Reading a minibinder interface, mutant by mutant

The target, a DUF6916 domain-containing protein from Xanthomonadales: MFDLSQLNPEHFESLVGSELPIVDSHHAFTLKAVARLKSPSPRGEPFALTLAAPAATRGTQGLYRLQHPQLGTLEVFLVPIAPVDGQALFEAVFN

The starting binder, 89 residues long: SIEELAKAFIENLKILEERGDKKELRRLARSFPNDFGIFSKPVMKKAVEFYDKLLEFVEELVEGKKPDNGIDEFEKVFDREFLRDALNQ

Predicted starting complex, target first:
Amino acid sequence: MFDLSQLNPEHFESLVGSELPIVDSHHAFTLKAVARLKSPSPRGEPFALTLAAPAATRGTQGLYRLQHPQLGTLEVFLVPIAPVDGQALFEAVFN
Amino acid sequence: SIEELAKAFIENLKILEERGDKKELRRLARSFPNDFGIFSKPVMKKAVEFYDKLLEFVEELVEGKKPDNGIDEFEKVFDREFLRDALNQ
Repeated sequence: MFDLSQLNPEHFESLVGSELPIVDSHHAFTLKAVARLKSPSPRGEPFALTLAAPAATRGTQGLYRLQHPQLGTLEVFLVPIAPVDGQALFEAVFN
Repeated sequence: SIEELAKAFIENLKILEERGDKKELRRLARSFPNDFGIFSKPVMKKAVEFYDKLLEFVEELVEGKKPDNGIDEFEKVFDREFLRDALNQ
């Protein structure tokens, strides 16, 4: 399991438009956006990921194990947010 | 440390509430499990378990349903129901 304290937005910016497969599943999230945040943060570079849910909108908030092509398995908390253009969206925030 | 992050988290709630920054209040709440999860898997699990109570409080705060000192009262709940347990992990 990759250490979340080592994440930064550069790990994801080249992946926008790509899928992040869910471990032990036929499903994947699609990375739609990386937003660099400006709030004060111990992380130094706070950021958020916007993910499109798999075709069937059945995901709930919780811990998901996602496969990153360079970093391996990430265990991250995802929360549903308001859909855009009928597309179900989730967010991961690292403040 | 978990204590330092907890203090920063409560202070950020106060700053964002005073600014009326509804979007960032919600985003701060959403960050909670990923931010505290860096310490250990047990701490991550505790943060995920506490998230619904945190979200409920933040949504009431955003809607203006809490008094000005509502965050000070919430901090007591946060300390008792999350922080004390997280420190024992």

The site centers on a largely hydrophobic strand surface of the target, formed by L63, F77, V79, V93 and F94. Around it lie L4, S5, Q61, E91, the terminal N95 and a loop from L37 to R43. The binder approaches mainly with its second and third helices.

All structures and binding effects here come from calculation, not experiment. Each mutant is made from and compared with the incumbent, the best design so far. Changes are always in the binder.

Problem. R30 lies against target V79 and V93 and forms a salt bridge with E91. Y51 covers target Q61, F77 and V79, and D52 hydrogen-bonds to Q61. What follows from R to F at position 30, Y to R at 51 and D to T at 52?

Solution. The mutant is a far poorer predicted binder, with no reliable placement on the target. Losing a salt bridge while putting charge on a hydrophobic patch could explain this, though the changes cannot be separated.

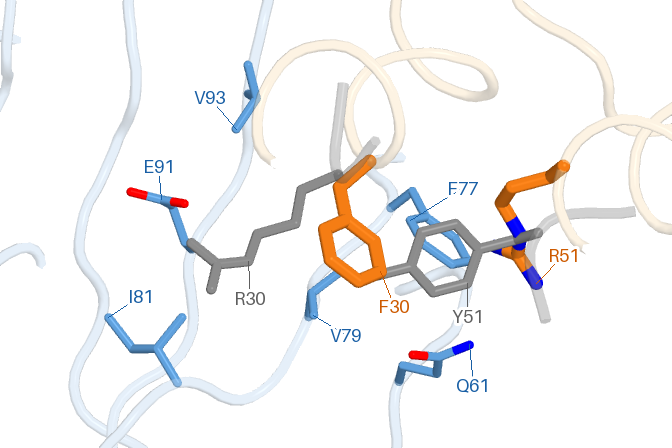
R to F at 30 and Y to R at 51 near target F77, V79 and E91, with old side chains gray, new ones orange and target residues blue. These views use one predicted model apiece and draw its polar contacts as dashes; the text follows the consensus of the predictions, so the two can differ.

Problem. Binder V48 rests on target L63 and F77, while K45 has no steady partner. What if R to T at position 30 accompanies K to R at 45 and V to Q at 48?

Solution. A much poorer predicted binder results. T30 keeps only target V79, and R45 and Q48 hold nothing steadily. The first helix gains contacts with target P40 and P42, but binder I38 and M44 lose theirs. Weakened hydrophobic packing and the missing salt bridge are plausible causes.

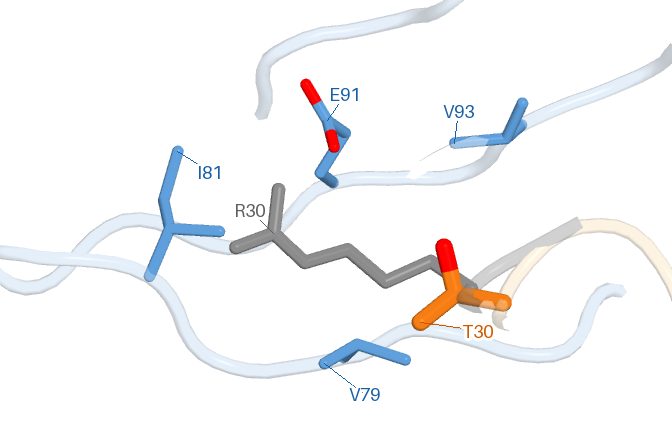
R to T at 30, beside target V79, E91 and V93.

Problem. Binder P33 sits against target F77, as does Y51. How do P to K at position 33, Y to K at 51 and D to N at 52 fare?

Solution. They give a far poorer predicted binder whose position is uncertain. Lysines probably make unsuitable neighbors for the nonpolar F77 ring.

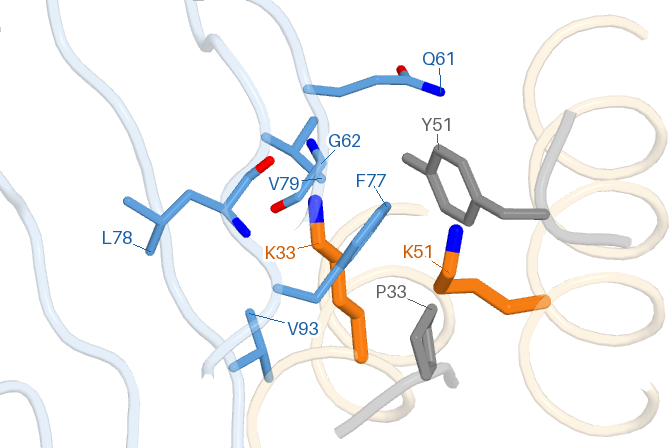
P to K at 33 and Y to K at 51, overlaid on the earlier design's pose near target Q61, F77 and V79.

Problem. K23, in the second helix, makes no lasting target contact. What does K to E at position 23 do?

Solution. This mutant is a better predicted binder and becomes the incumbent. E23 has no steady partner either, so contacts do not explain the gain. The acid may offset nearby positive charge within the helix.

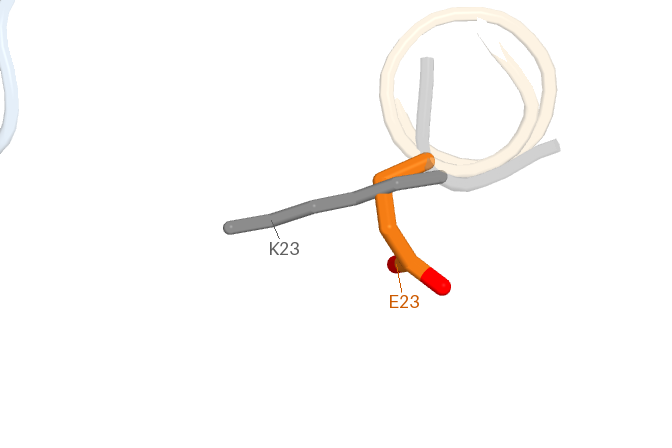
K to E at 23, with no target residue close enough to draw.

Problem. G70, in the fourth helix, also lacks a target partner. Does G to A at position 70 matter?

Solution. Predicted binding is about the same, and the incumbent stays. Alanine generally suits helices, but A70 remains off the interface. A salt bridge appears between binder K41 and target E75 without evident benefit.

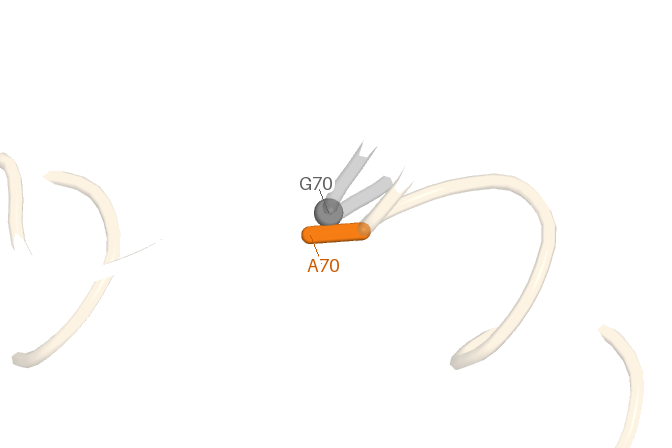
G to A at 70, with no target residue nearby.

Problem. E18, in the first helix, has no steady hold on the target. What about E to K at position 18?

Solution. The mutant is a comparable predicted binder and is not kept. K18 finds no partner, and binder K41 again pairs with target E75 to little effect.

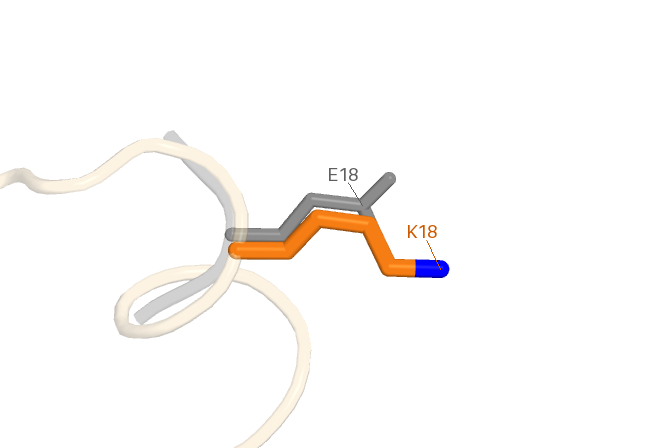
E to K at 18, with no target residue in view.

Problem. E11 likewise has no regular target contact. How does E to K at position 11 compare?

Solution. Predicted binding hardly moves, so the incumbent stands. K11 stays unengaged, which probably explains the tolerance.

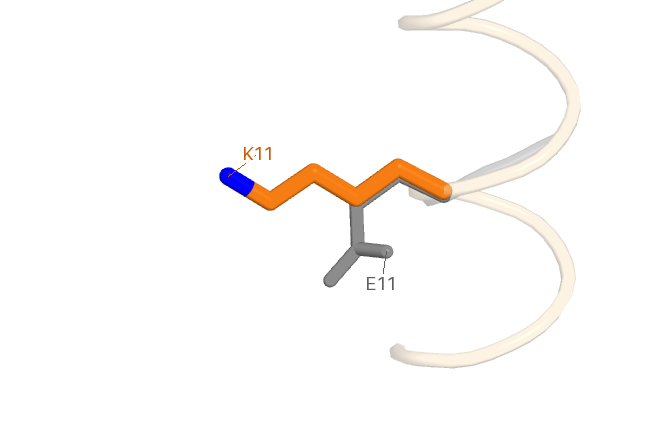
E to K at 11, with no target residue within drawing range.

Problem. Binder L5 touches target P42, P33 touches F77, and D52 bonds to Q61. What comes of L to M at position 5, P to L at 33 and D to E at 52?

Solution. The result is a far poorer predicted binder with no dependable docking. These changes keep each residue's broad chemistry, so shape may matter, perhaps that of proline's compact ring.

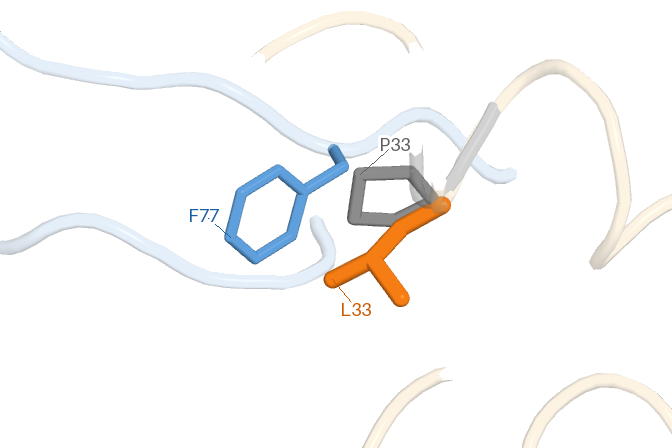
P to L at 33, beside target F77.

Problem. In the incumbent, E24 hydrogen-bonds to target S39. What happens with E to N at position 24?

Solution. The mutant is an equally good predicted binder, near enough, and is set aside. N24 rests against target S39 without the hydrogen bond, suggesting that bond is dispensable.

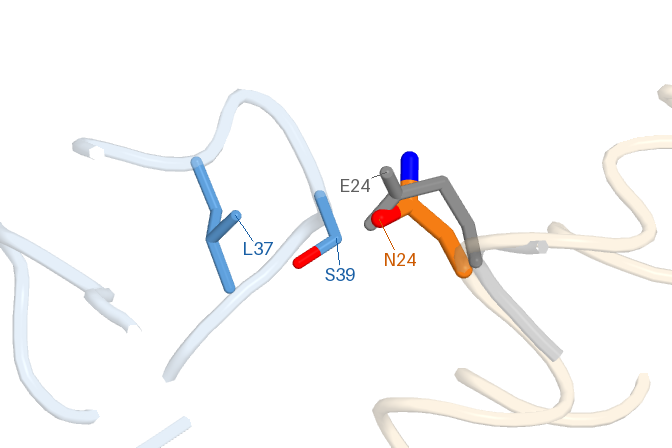
E to N at 24, near target L37 and S39.

Problem. Binder I38 lies against target L4 and S5, R30 pairs with E91, and D52 bonds to Q61. How do R to Q at position 30, I to M at 38 and D to L at 52 fare?

Solution. Together they make a much poorer predicted binder, which cannot be placed with confidence. Glutamine cannot form the salt bridge, nor leucine's side chain the hydrogen bond, and either loss might contribute.

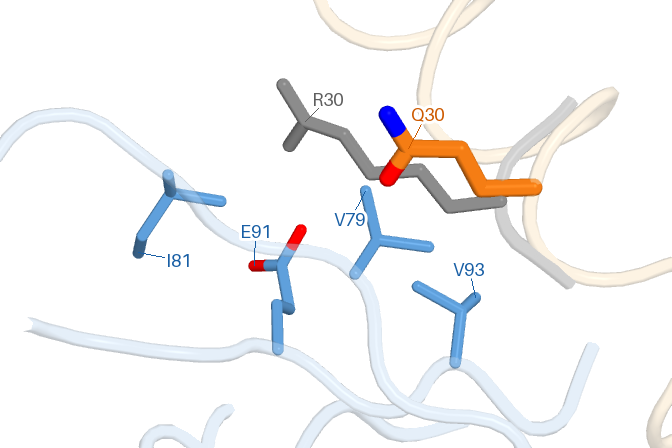
R to Q at 30, near target V79, E91 and V93.

Problem. Binder N12 touches target P40 and hydrogen-bonds to its backbone, while M44 rests on target L63. What about N to R at position 12, R to M at 30 and M to L at 44?

Solution. This is a far poorer predicted binder. R12 only grazes the target loop and N95, while L44 meets target L63 and E75. M30 still covers target V79 and V93, but binder positions 30 and 27 both lose their salt bridges to E91. Hydrophobic contact alone may be insufficient here.

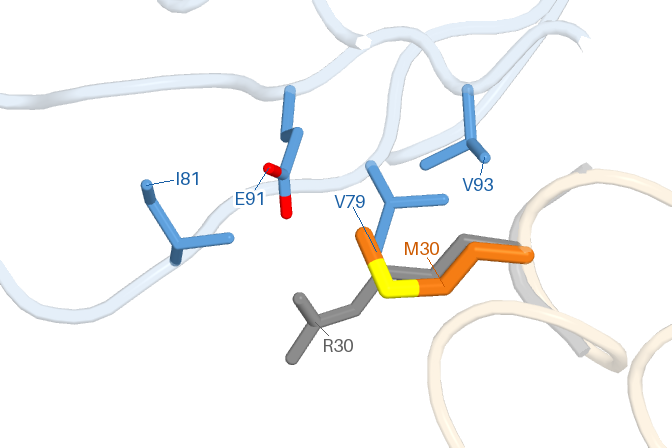
R to M at 30, beside target V79, E91 and V93.

Problem. Binder N34 hydrogen-bonds to the backbone of target F77 and V93, and D35 to that of N95. What follows from N to Q at position 34, D to Q at 35 and D to R at 52?

Solution. The mutant is a much poorer predicted binder, and no trustworthy complex emerges. Backbone hydrogen bonds demand precise geometry, which longer side chains may spoil, although the charge changes could also hurt.

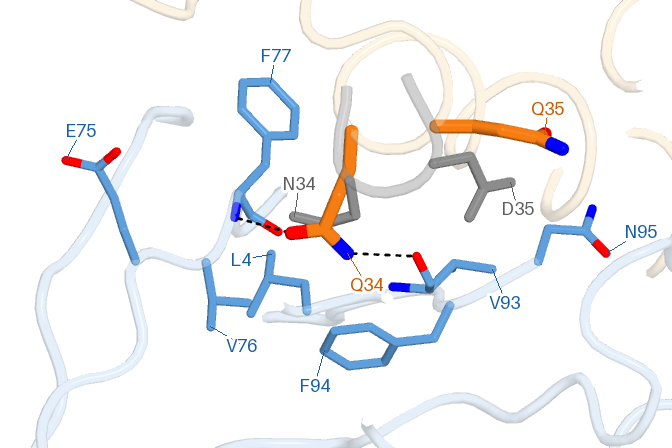
N to Q at 34 and D to Q at 35, near target F77, V93, F94 and N95.

Problem. D35 both touches and bonds to target N95. What does D to N at position 35 do alone?

Solution. It yields a far poorer predicted binder. N35 keeps those contacts, so they do not explain the drop. Since the shape is nearly unchanged, the negative charge probably matters, perhaps because target R43 is close.

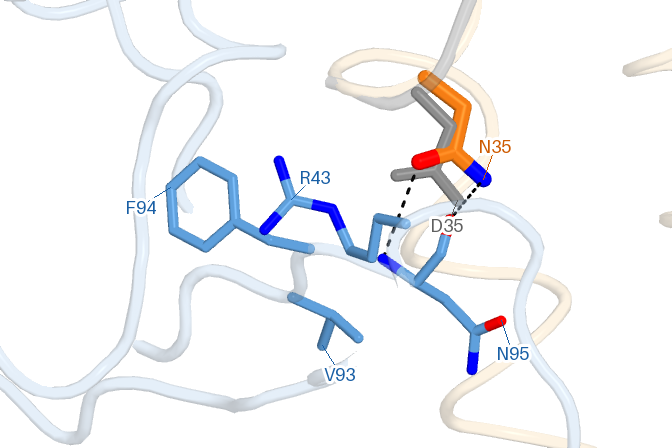
D to N at 35, near target R43 and N95.

Problem. Binder N12 holds target P40, R30 spans V79, V93 and E91, and I38 meets L4 and S5. What of N to F at position 12, R to N at 30 and I to M at 38?

Solution. Here the mutant is a much poorer predicted binder. F12 lies along target P40 to P42 but lacks the hydrogen bond, N30 retains only V79, and M38 only S5. The added loop contact apparently cannot repay these losses.

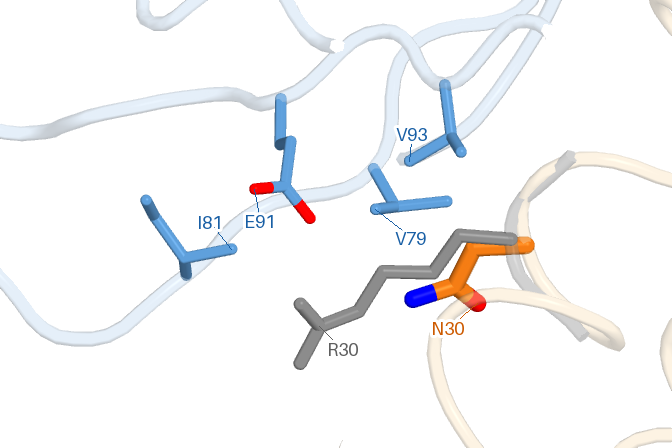
R to N at 30, near target V79, E91 and V93.

Problem. E24 still bonds to target S39. How does E to V at position 24 fare?

Solution. Valine makes a far poorer predicted binder. It scarcely reaches target S39, while binder Y51 loses V79 and D52 loses its bond to Q61. Since asparagine was tolerated, valine's branching next to the backbone, awkward in helices, is a likelier cause than the missing S39 bond.

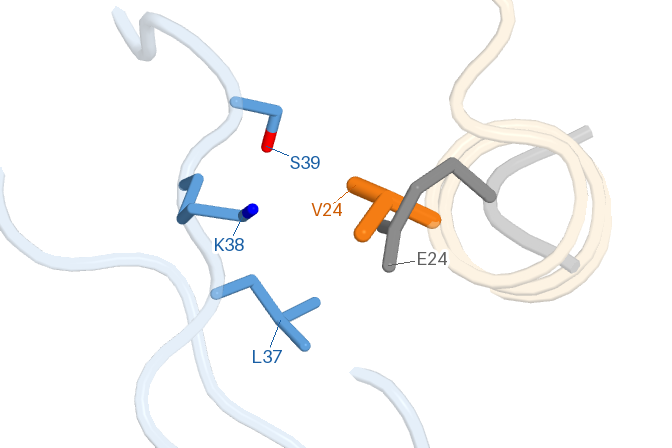
E to V at 24, beside target L37, K38 and S39.

Problem. Binder K41 sits near the like-charged target R65, L5 touches P42, and D52 bonds to Q61. What about L to A at position 5, K to R at 41 and D to N at 52?

Solution. The mutant is a similar predicted binder and is not adopted. A5 lets go of the target, R41 pairs with E75 while remaining near R65, and N52 keeps the Q61 bond. Binder M44 also gains target V76. Asparagine's acceptability at 52 points to the lysines at 33 and 51 as the earlier trouble.

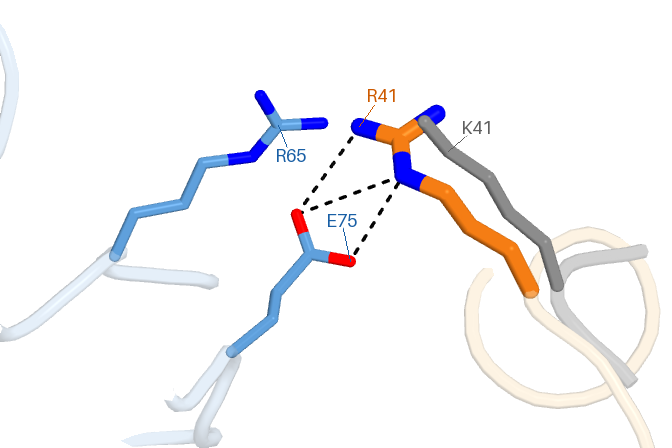
K to R at 41, near target R65 and E75.

Problem. Binder L28 rests against target N95. What is the effect of L to I at position 28?

Solution. This mutant is a poorer predicted binder, despite a new salt bridge between binder K41 and target E75. I28 only brushes N95, suggesting that leucine's shape reaches it better.

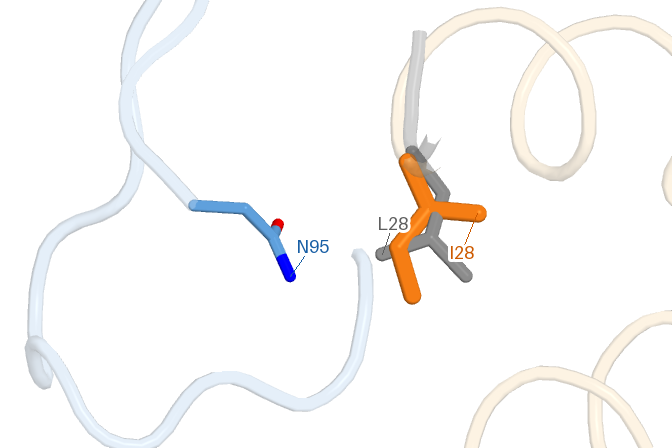
L to I at 28, beside target N95.

Problem. Binder A8 grazes target P42, E24 bonds to S39, and D79 has no steady partner. What follows from A to E at position 8, E to L at 24 and D to E at 79?

Solution. The mutant is a better predicted binder and takes over as incumbent. E8 settles against target P42 as binder L5 leaves it, L24 contacts target L37 and S39, and E79 stays unengaged. Binder L16 gains target P40, R19 bonds to the K38 backbone, and R27 lies closer along E91. A fuller grip on the loop is the likely reason, with leucine offering reach and helix compatibility that valine lacks, but no single change can be credited.

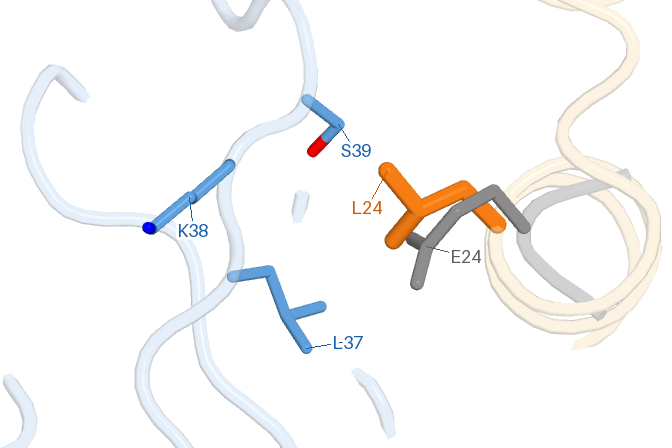
E to L at 24, beside target L37, K38 and S39.

Problem. Binder I38 meets target L4 and S5, K45 has no steady partner, and Y51 covers Q61, F77 and V79. How do I to K at position 38, K to S at 45 and Y to F at 51 fare?

Solution. They produce a poorer predicted binder. F51 preserves the ring's contacts and S45 makes none, but K38 loses target L4 and binder S31 loses F94. The lysine is the leading suspect, though untested alone.

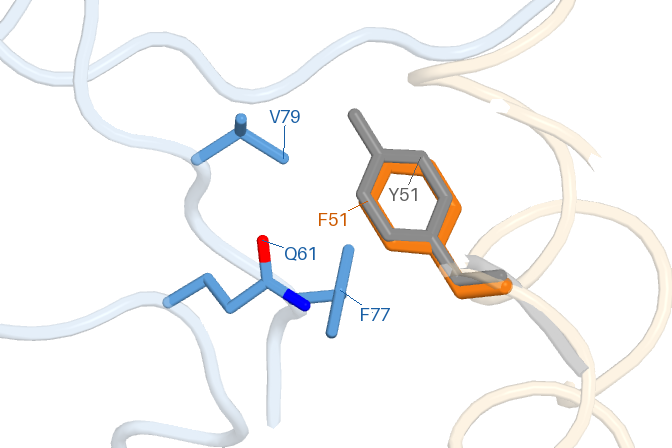
Y to F at 51, near target Q61, F77 and V79.

The best design carries A to E at position 8, K to E at 23, E to L at 24 and D to E at 79. It is a far better predicted binder than the start, with a confidently modelled interface.

Its sequence: SIEELAKEFIENLKILEERGDKELLRRLARSFPNDFGIFSKPVMKKAVEFYDKLLEFVEELVEGKKPDNGIDEFEKVFEREFLRDALNQ

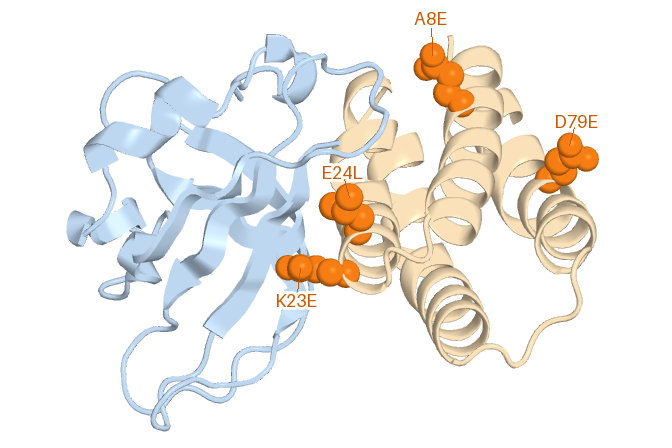
The final complex, with the target pale blue, the binder pale orange and side chains that differ from the start as orange spheres.

The predictions favor nonpolar cover for target L63, F77 and V79, supplied by binder P33, M44, V48 and an aromatic ring at 51, with I38 against target L4. They favor arginines at 27 and 30, which lie across target V93 and pair with E91. Short polar side chains complete the center: N34 bonds to the target backbone, and D35 holds N95 and, in the best design, forms a salt bridge with R43. Of these positions, only 35 was tested alone.

At the edges, the predictions favor leucine at 24 and 28, a hydrogen-bonding D or N at 52, and binder E8, N12, I15, L16 and R19 along the target loop. Away from the contacts, they prefer glutamate to lysine at 23. They argue against neutralizing D35, replacing R30, putting charge on the hydrophobic patch, and using valine at 24 or isoleucine at 28.